# Design review of a nanobody against ClpS

A methionine at the start of a helix marks this site on ClpS, the ATP-dependent Clp protease adapter protein from Pseudomonadota. An acidic loop precedes it, and a second helix bearing leucines and histidines completes the surface. All structures and binding outcomes here were computed, and none was measured.

Target sequence: MPDEPPVPPVKPPTQPARDGGAGGAVVAERKAQRVKPPSLYQVVLLNDDYTPMEFVVMVLQHYFQRDLETATHIMLKIHHEGRGVCGVYPKDVAATKVELVLAAARRDGHPLQCIMEAA

Starting nanobody: EVQLVESGGGLVQPGGSLTLSCAASGFTISNKFMAWYRQAPGKKRELVAGIFFGGILYYMDSVKGRFTISRDNAKNSVYLQMNSLRAEDTAVYYCATSRRSDNSLKSLSFGNLLWGQGTLVTVSS

Numbering is sequential along each chain. At the start, the binder's CDR2 lay mainly along the target helix from Leu68 to Leu76, while CDR3 followed the target from Asp49 to Met53 and reached His79. Each design was made from the current lead and compared with it.

Design 1. Swapping serine 104 to threonine in CDR3 left predicted affinity about the same. Both side chains rested against target Tyr50, so the added methyl group found no new partner. Binder Asn103 lost its hydrogen bond to target Glu54, and binder Leu105 its contact with target Val56. The starting nanobody remained the current lead.

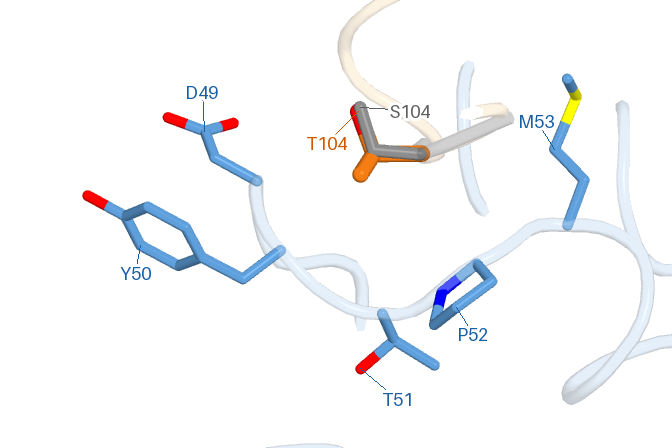
Serine 104 to threonine beside target Asp49 to Met53, with the old side chain gray, the new one orange and target residues blue. Dashes in these pictures mark polar contacts in a single prediction; the text follows the consensus of the predictions, so the two can differ.

Design 2. Asparagine 103 to tyrosine with serine 104 to threonine, both in CDR3, gave a poorer predicted binder. Asn103 had hydrogen-bonded to target Glu54 and the backbone of Met53, but the variant could not be placed reliably. Since threonine alone was neutral, the tyrosine or the pairing was probably responsible.

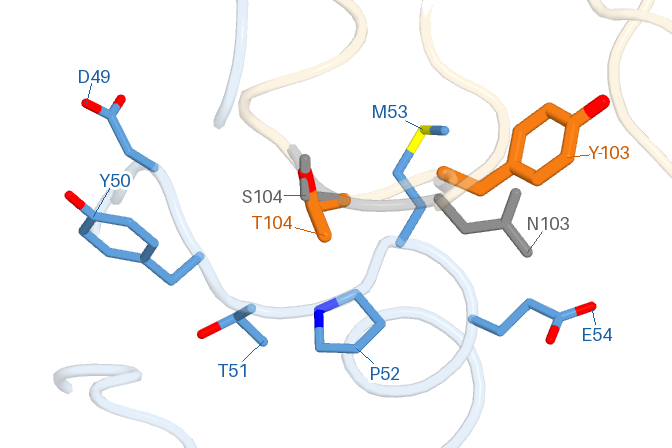
Asparagine 103 to tyrosine and serine 104 to threonine, near target Asp49 to Glu54.

Design 3. With tyrosine 58 to leucine in CDR2 and leucine 105 to histidine in CDR3, computed binding went down. Tyr58 had covered target His73 and Leu76, while Leu105 nestled against target Val56 and Met75. A polar histidine may suit those greasy neighbours badly, though the new pose was uncertain and either swap could have contributed.

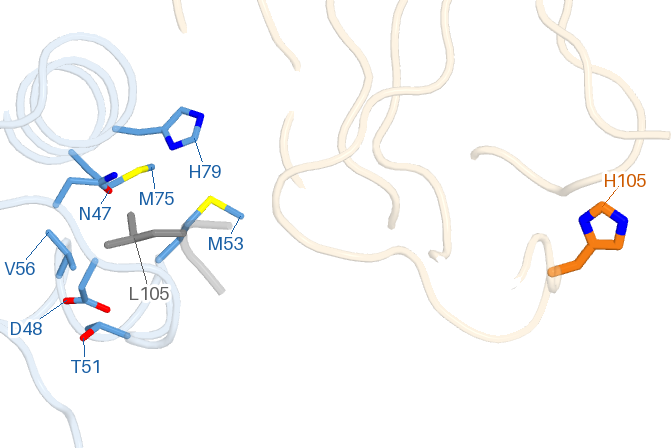
Leucine 105 to histidine, overlaid on the earlier pose among target Val56, Met75 and His79.

Design 4. Tyrosine 58 to leucine with leucine 105 to glycine was expected to reduce affinity. No dependable pose emerged. Glycine removed the side chain that had met target Val56 and Met75, a plausible cost that could not be separated from losing the binder's aromatic ring at 58.

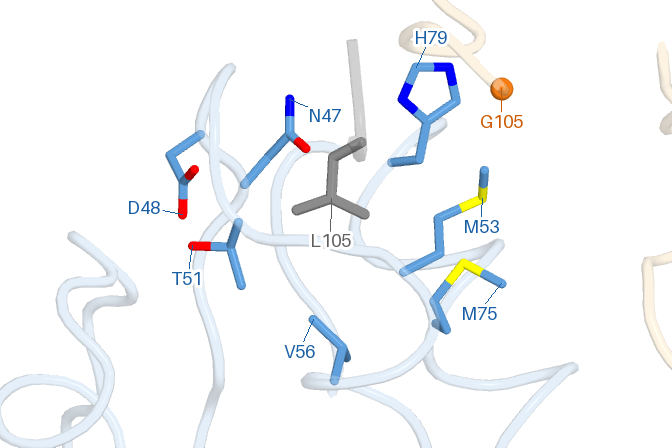
Leucine 105 to glycine, overlaid on the earlier pose among target Thr51, Val56 and Met75.

Design 5. Phenylalanine 52 to leucine and glycine 54 to arginine in CDR2 joined serine 104 to threonine and serine 109 to arginine in CDR3, and the modelled interface improved. Arg54 formed a salt bridge with target Glu54, where glycine had made no steady contact. Arg109 formed another with target Asp49, replacing the serine's backbone hydrogen bond to target His79. Thr104 touched target Thr51 as well as Tyr50, while Leu52 kept target Leu76 but lost Met75. Charge pairing probably helped, although no swap was isolated. All four were carried into the current lead.

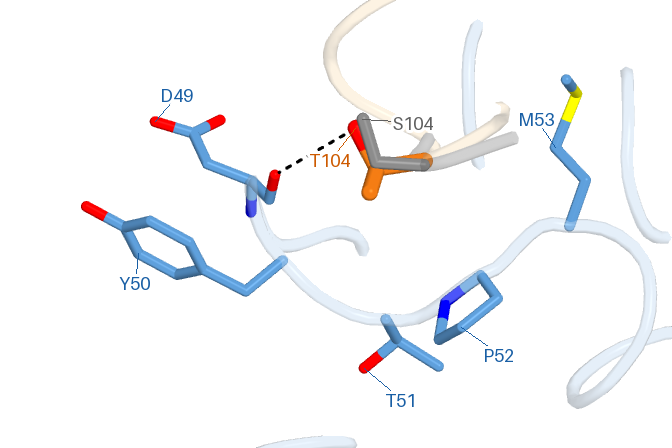
Serine 104 to threonine beside target Tyr50 and Thr51.

Design 6. Predicted affinity was lower after reverting arginine 54 to glycine and threonine 104 to serine. The binder took a different pose, with Gly54 only grazing target Glu69 and Ser104 lacking a stable partner. Serine and threonine had performed alike before, so the lost salt bridge to target Glu54 seemed the likelier cause.

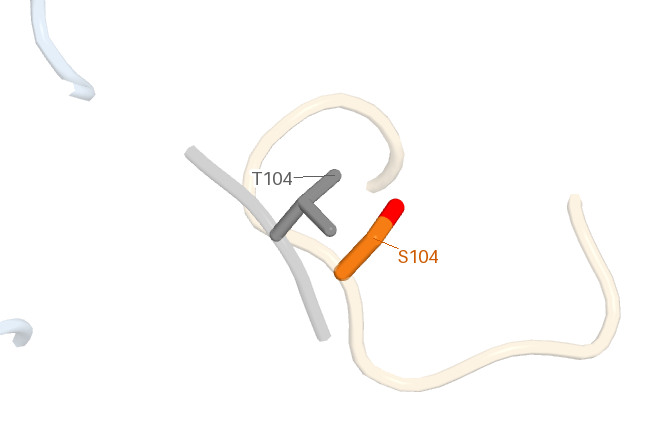
Threonine 104 to serine, with the old binder overlaid on the new pose and no target residue close enough to draw.

Design 7. Arginine 54 to tyrosine, alone, made computed binding go down. The variant's placement was unresolved, but a neutral ring cannot form a salt bridge with target Glu54. This suggested that the position needed the arginine's charge more than its bulk.

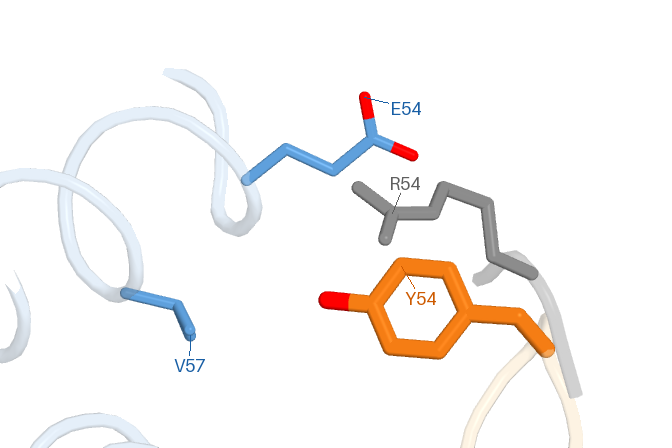
Arginine 54 to tyrosine near target Glu54 and Val57.

Design 8. Arginine 54 to glycine, together with lysine 106 to leucine in CDR3, produced a far poorer predicted binder. Arg54 had paired with target Glu54, and Lys106 had leaned on target Asp49. Removing positive charges beside both acids may explain the drop, but there was no trustworthy pose to check.

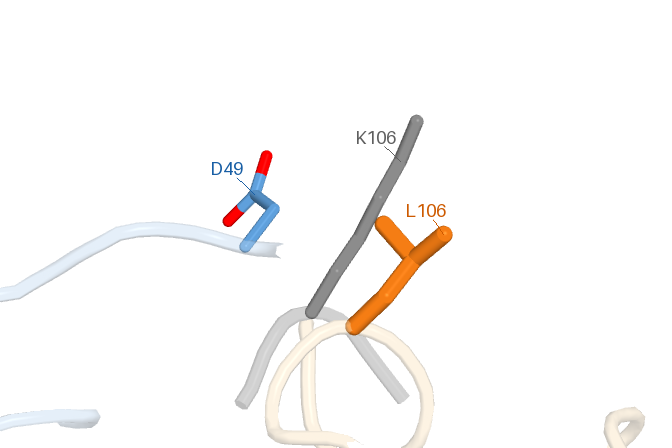
Lysine 106 to leucine beside target Asp49.

Design 9. Isoleucine 56 to valine in CDR2 came with asparagine 103 to arginine, leucine 108 to threonine and arginine 109 to alanine in CDR3, and predicted affinity was much lower. Ile56 had lain against target Leu68 and Thr72, Leu108 against target Met53 and His79, and Arg109 had paired with target Asp49. Shortening all three probably cost both packing and charge pairing, though the new contacts could not be established.

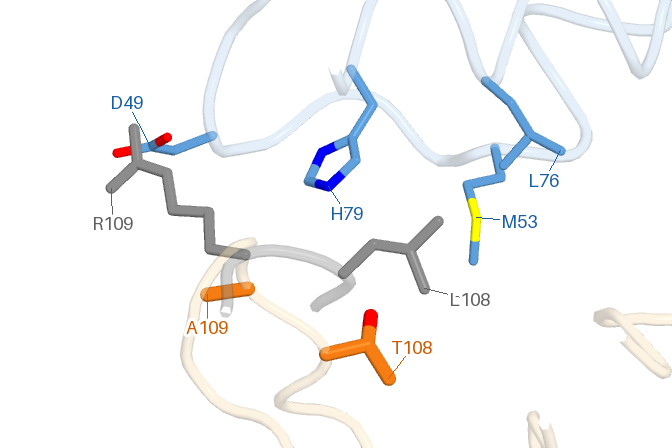
Leucine 108 to threonine and arginine 109 to alanine, overlaid on the earlier pose near target Asp49, Met53 and His79.

Design 10. With asparagine 103 to tyrosine and lysine 106 to glycine, computed binding went up sharply. Tyr103 kept the backbone hydrogen bond to target Met53. Gly106 replaced the lysine's packing against target Asp49 with a hydrogen bond between the two backbones. Glycine can adopt angles that other residues resist, which may have let the loops align. Tyrosine had fared poorly in design 2, so its share was unclear and perhaps depended on its neighbours. Both swaps entered the current lead.

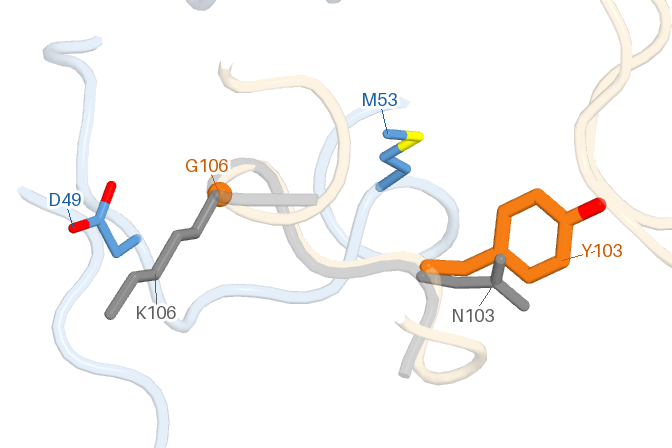
Asparagine 103 to tyrosine and lysine 106 to glycine, with target Asp49 and Met53.

Design 11. Glycine 106 to alanine and serine 107 to alanine in CDR3 made the modelled interface deteriorate greatly. Ala106 touched target Asp49 but lost the backbone hydrogen bond, while binder position 107 merely brushed target Met53 before and after. The contacts therefore pointed to position 106, where even a methyl group may be too much.

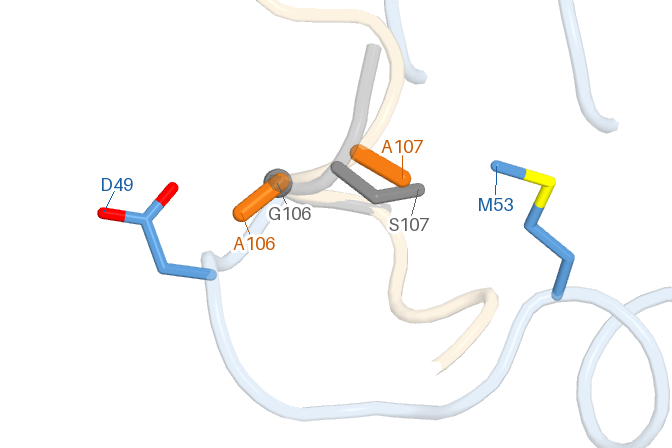
Glycine 106 to alanine and serine 107 to alanine, near target Asp49 and Met53.

Design 12. Glycine 111 to aspartate in CDR3 was expected to enhance affinity. Neither residue touched the target consistently. Elsewhere, binder Leu105 and Arg109 lost packing against target Asp48 and Asp49 respectively, though the arginine's salt bridge survived. The contacts did not explain the gain. Asp111 was carried into the current lead.

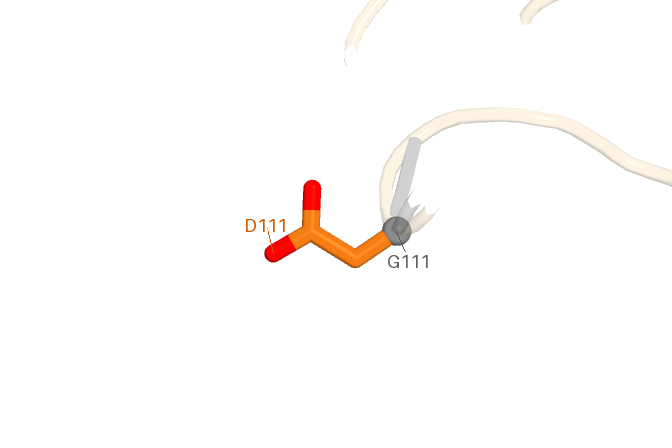
Glycine 111 to aspartate, with no target residue close enough to draw.

Design 13. Phenylalanine 53 to tyrosine and isoleucine 56 to tryptophan in CDR2, plus leucine 105 to serine and leucine 108 to methionine in CDR3, gave a much poorer predicted binder. Tyr53 kept target Glu54 but lost Met53 and Val57. Ser105 gave up target Val56 and Met75 and the backbone bonds to Thr51 and His79, hydrogen-bonding instead to target Asn47 and Asp48. Trp56 added target Thr72, and Met108 traded target His79 for Leu76. The new contacts apparently could not replace the lost hydrophobic packing and backbone bonds.

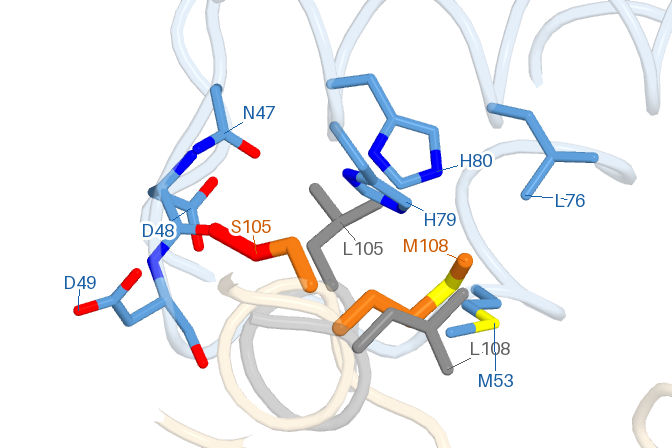
Leucine 105 to serine and leucine 108 to methionine, among target Asn47, Asp48, Met53, Leu76 and His79.

Design 14. After leucine 105 to lysine and glycine 106 to valine, computed binding went down steeply. The pose shifted, leaving Lys105 skimming target Tyr50 and Val106 against target Met53. The backbone bonds from CDR3 to target Asp49, Thr51 and Met53 all disappeared. A charge at a hydrophobic position and a branched residue in place of glycine could each have dislodged the loop.

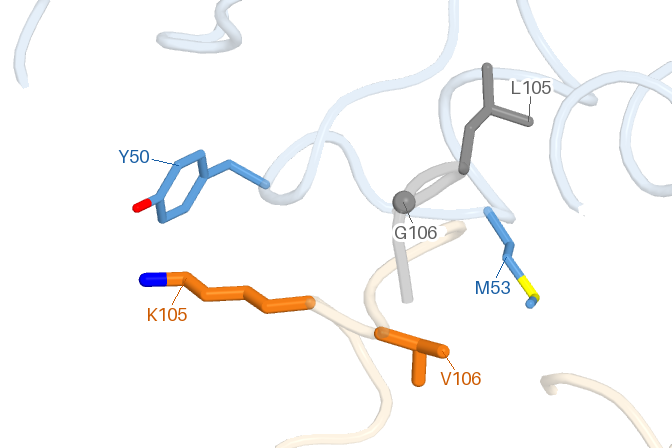
Leucine 105 to lysine and glycine 106 to valine near target Tyr50 and Met53, with the old binder overlaid on the new pose.

Design 15. Arginine 54 to tyrosine with glycine 106 to arginine was expected to reduce affinity greatly. Tyr54 lay against target Glu54 and hydrogen-bonded to it, in place of the salt bridge. Arg106 touched target Asp49 without forming a salt bridge, and the backbone bond was lost. Designs 7 and 11 suggested that both swaps carried a cost.

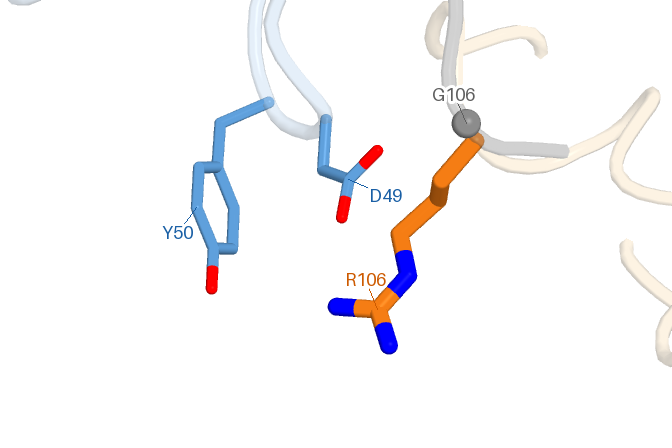
Glycine 106 to arginine beside target Asp49 and Tyr50.

Design 16. With arginine 100 to isoleucine in CDR3, predicted affinity was lower. Arg100 had made only glancing contact with target Asp49, and isoleucine made no steady contact. Longer-range attraction or loop shape may have mattered, but the contacts explained little.

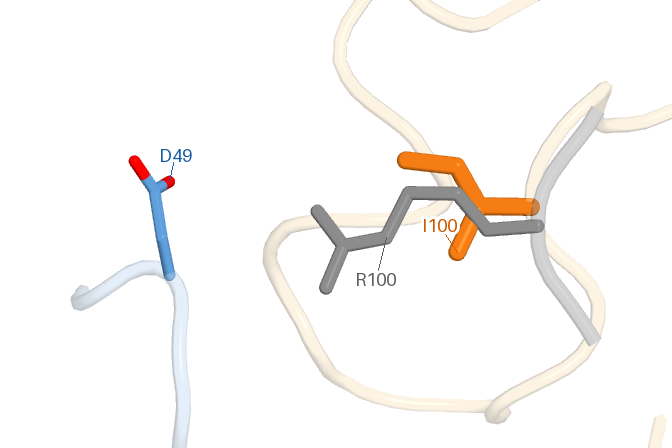
Arginine 100 to isoleucine near target Asp49.

Design 12 was the best overall, a far better predicted binder than the start, with a confidently modelled interface. Its new residues were Leu52, Arg54, Tyr103, Thr104, Gly106, Arg109 and Asp111.

Final nanobody: EVQLVESGGGLVQPGGSLTLSCAASGFTISNKFMAWYRQAPGKKRELVAGILFRGILYYMDSVKGRFTISRDNAKNSVYLQMNSLRAEDTAVYYCATSRRSDYTLGSLRFDNLLWGQGTLVTVSS

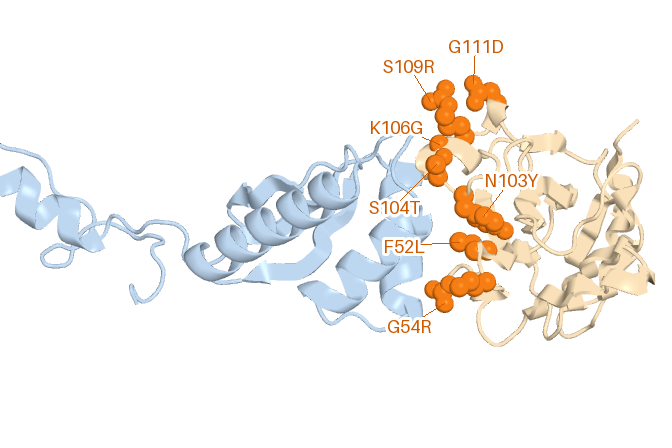
The final complex, with ClpS pale blue, the nanobody pale orange and side chains that differ from the start as orange spheres.

The predictions favored a CDR3 whose backbone paired with the target's, with binder positions 103, 105 and 106 bonding to target Met53, Thr51 and Asp49 respectively, and with glycine at 106. They favored hydrophobic binder side chains against the helices: Leu105 on target Val56 and Met75, Leu108 on target Met53 and His79, Phe53 on target Met53 and Val57, and Tyr58 on target His73 and Leu76. These preferences were inferred from combined swaps. Binder Arg54 and Arg109 paired with target Glu54 and Asp49, and the unvaried framework Lys64 with target Glu69. Single swaps supported binder Arg54, Arg100 and Asp111, the last two without a clear structural reason. On the binder, the predictions argued against a side chain at 106, a polar or tiny residue at 105, and an uncharged one at 54.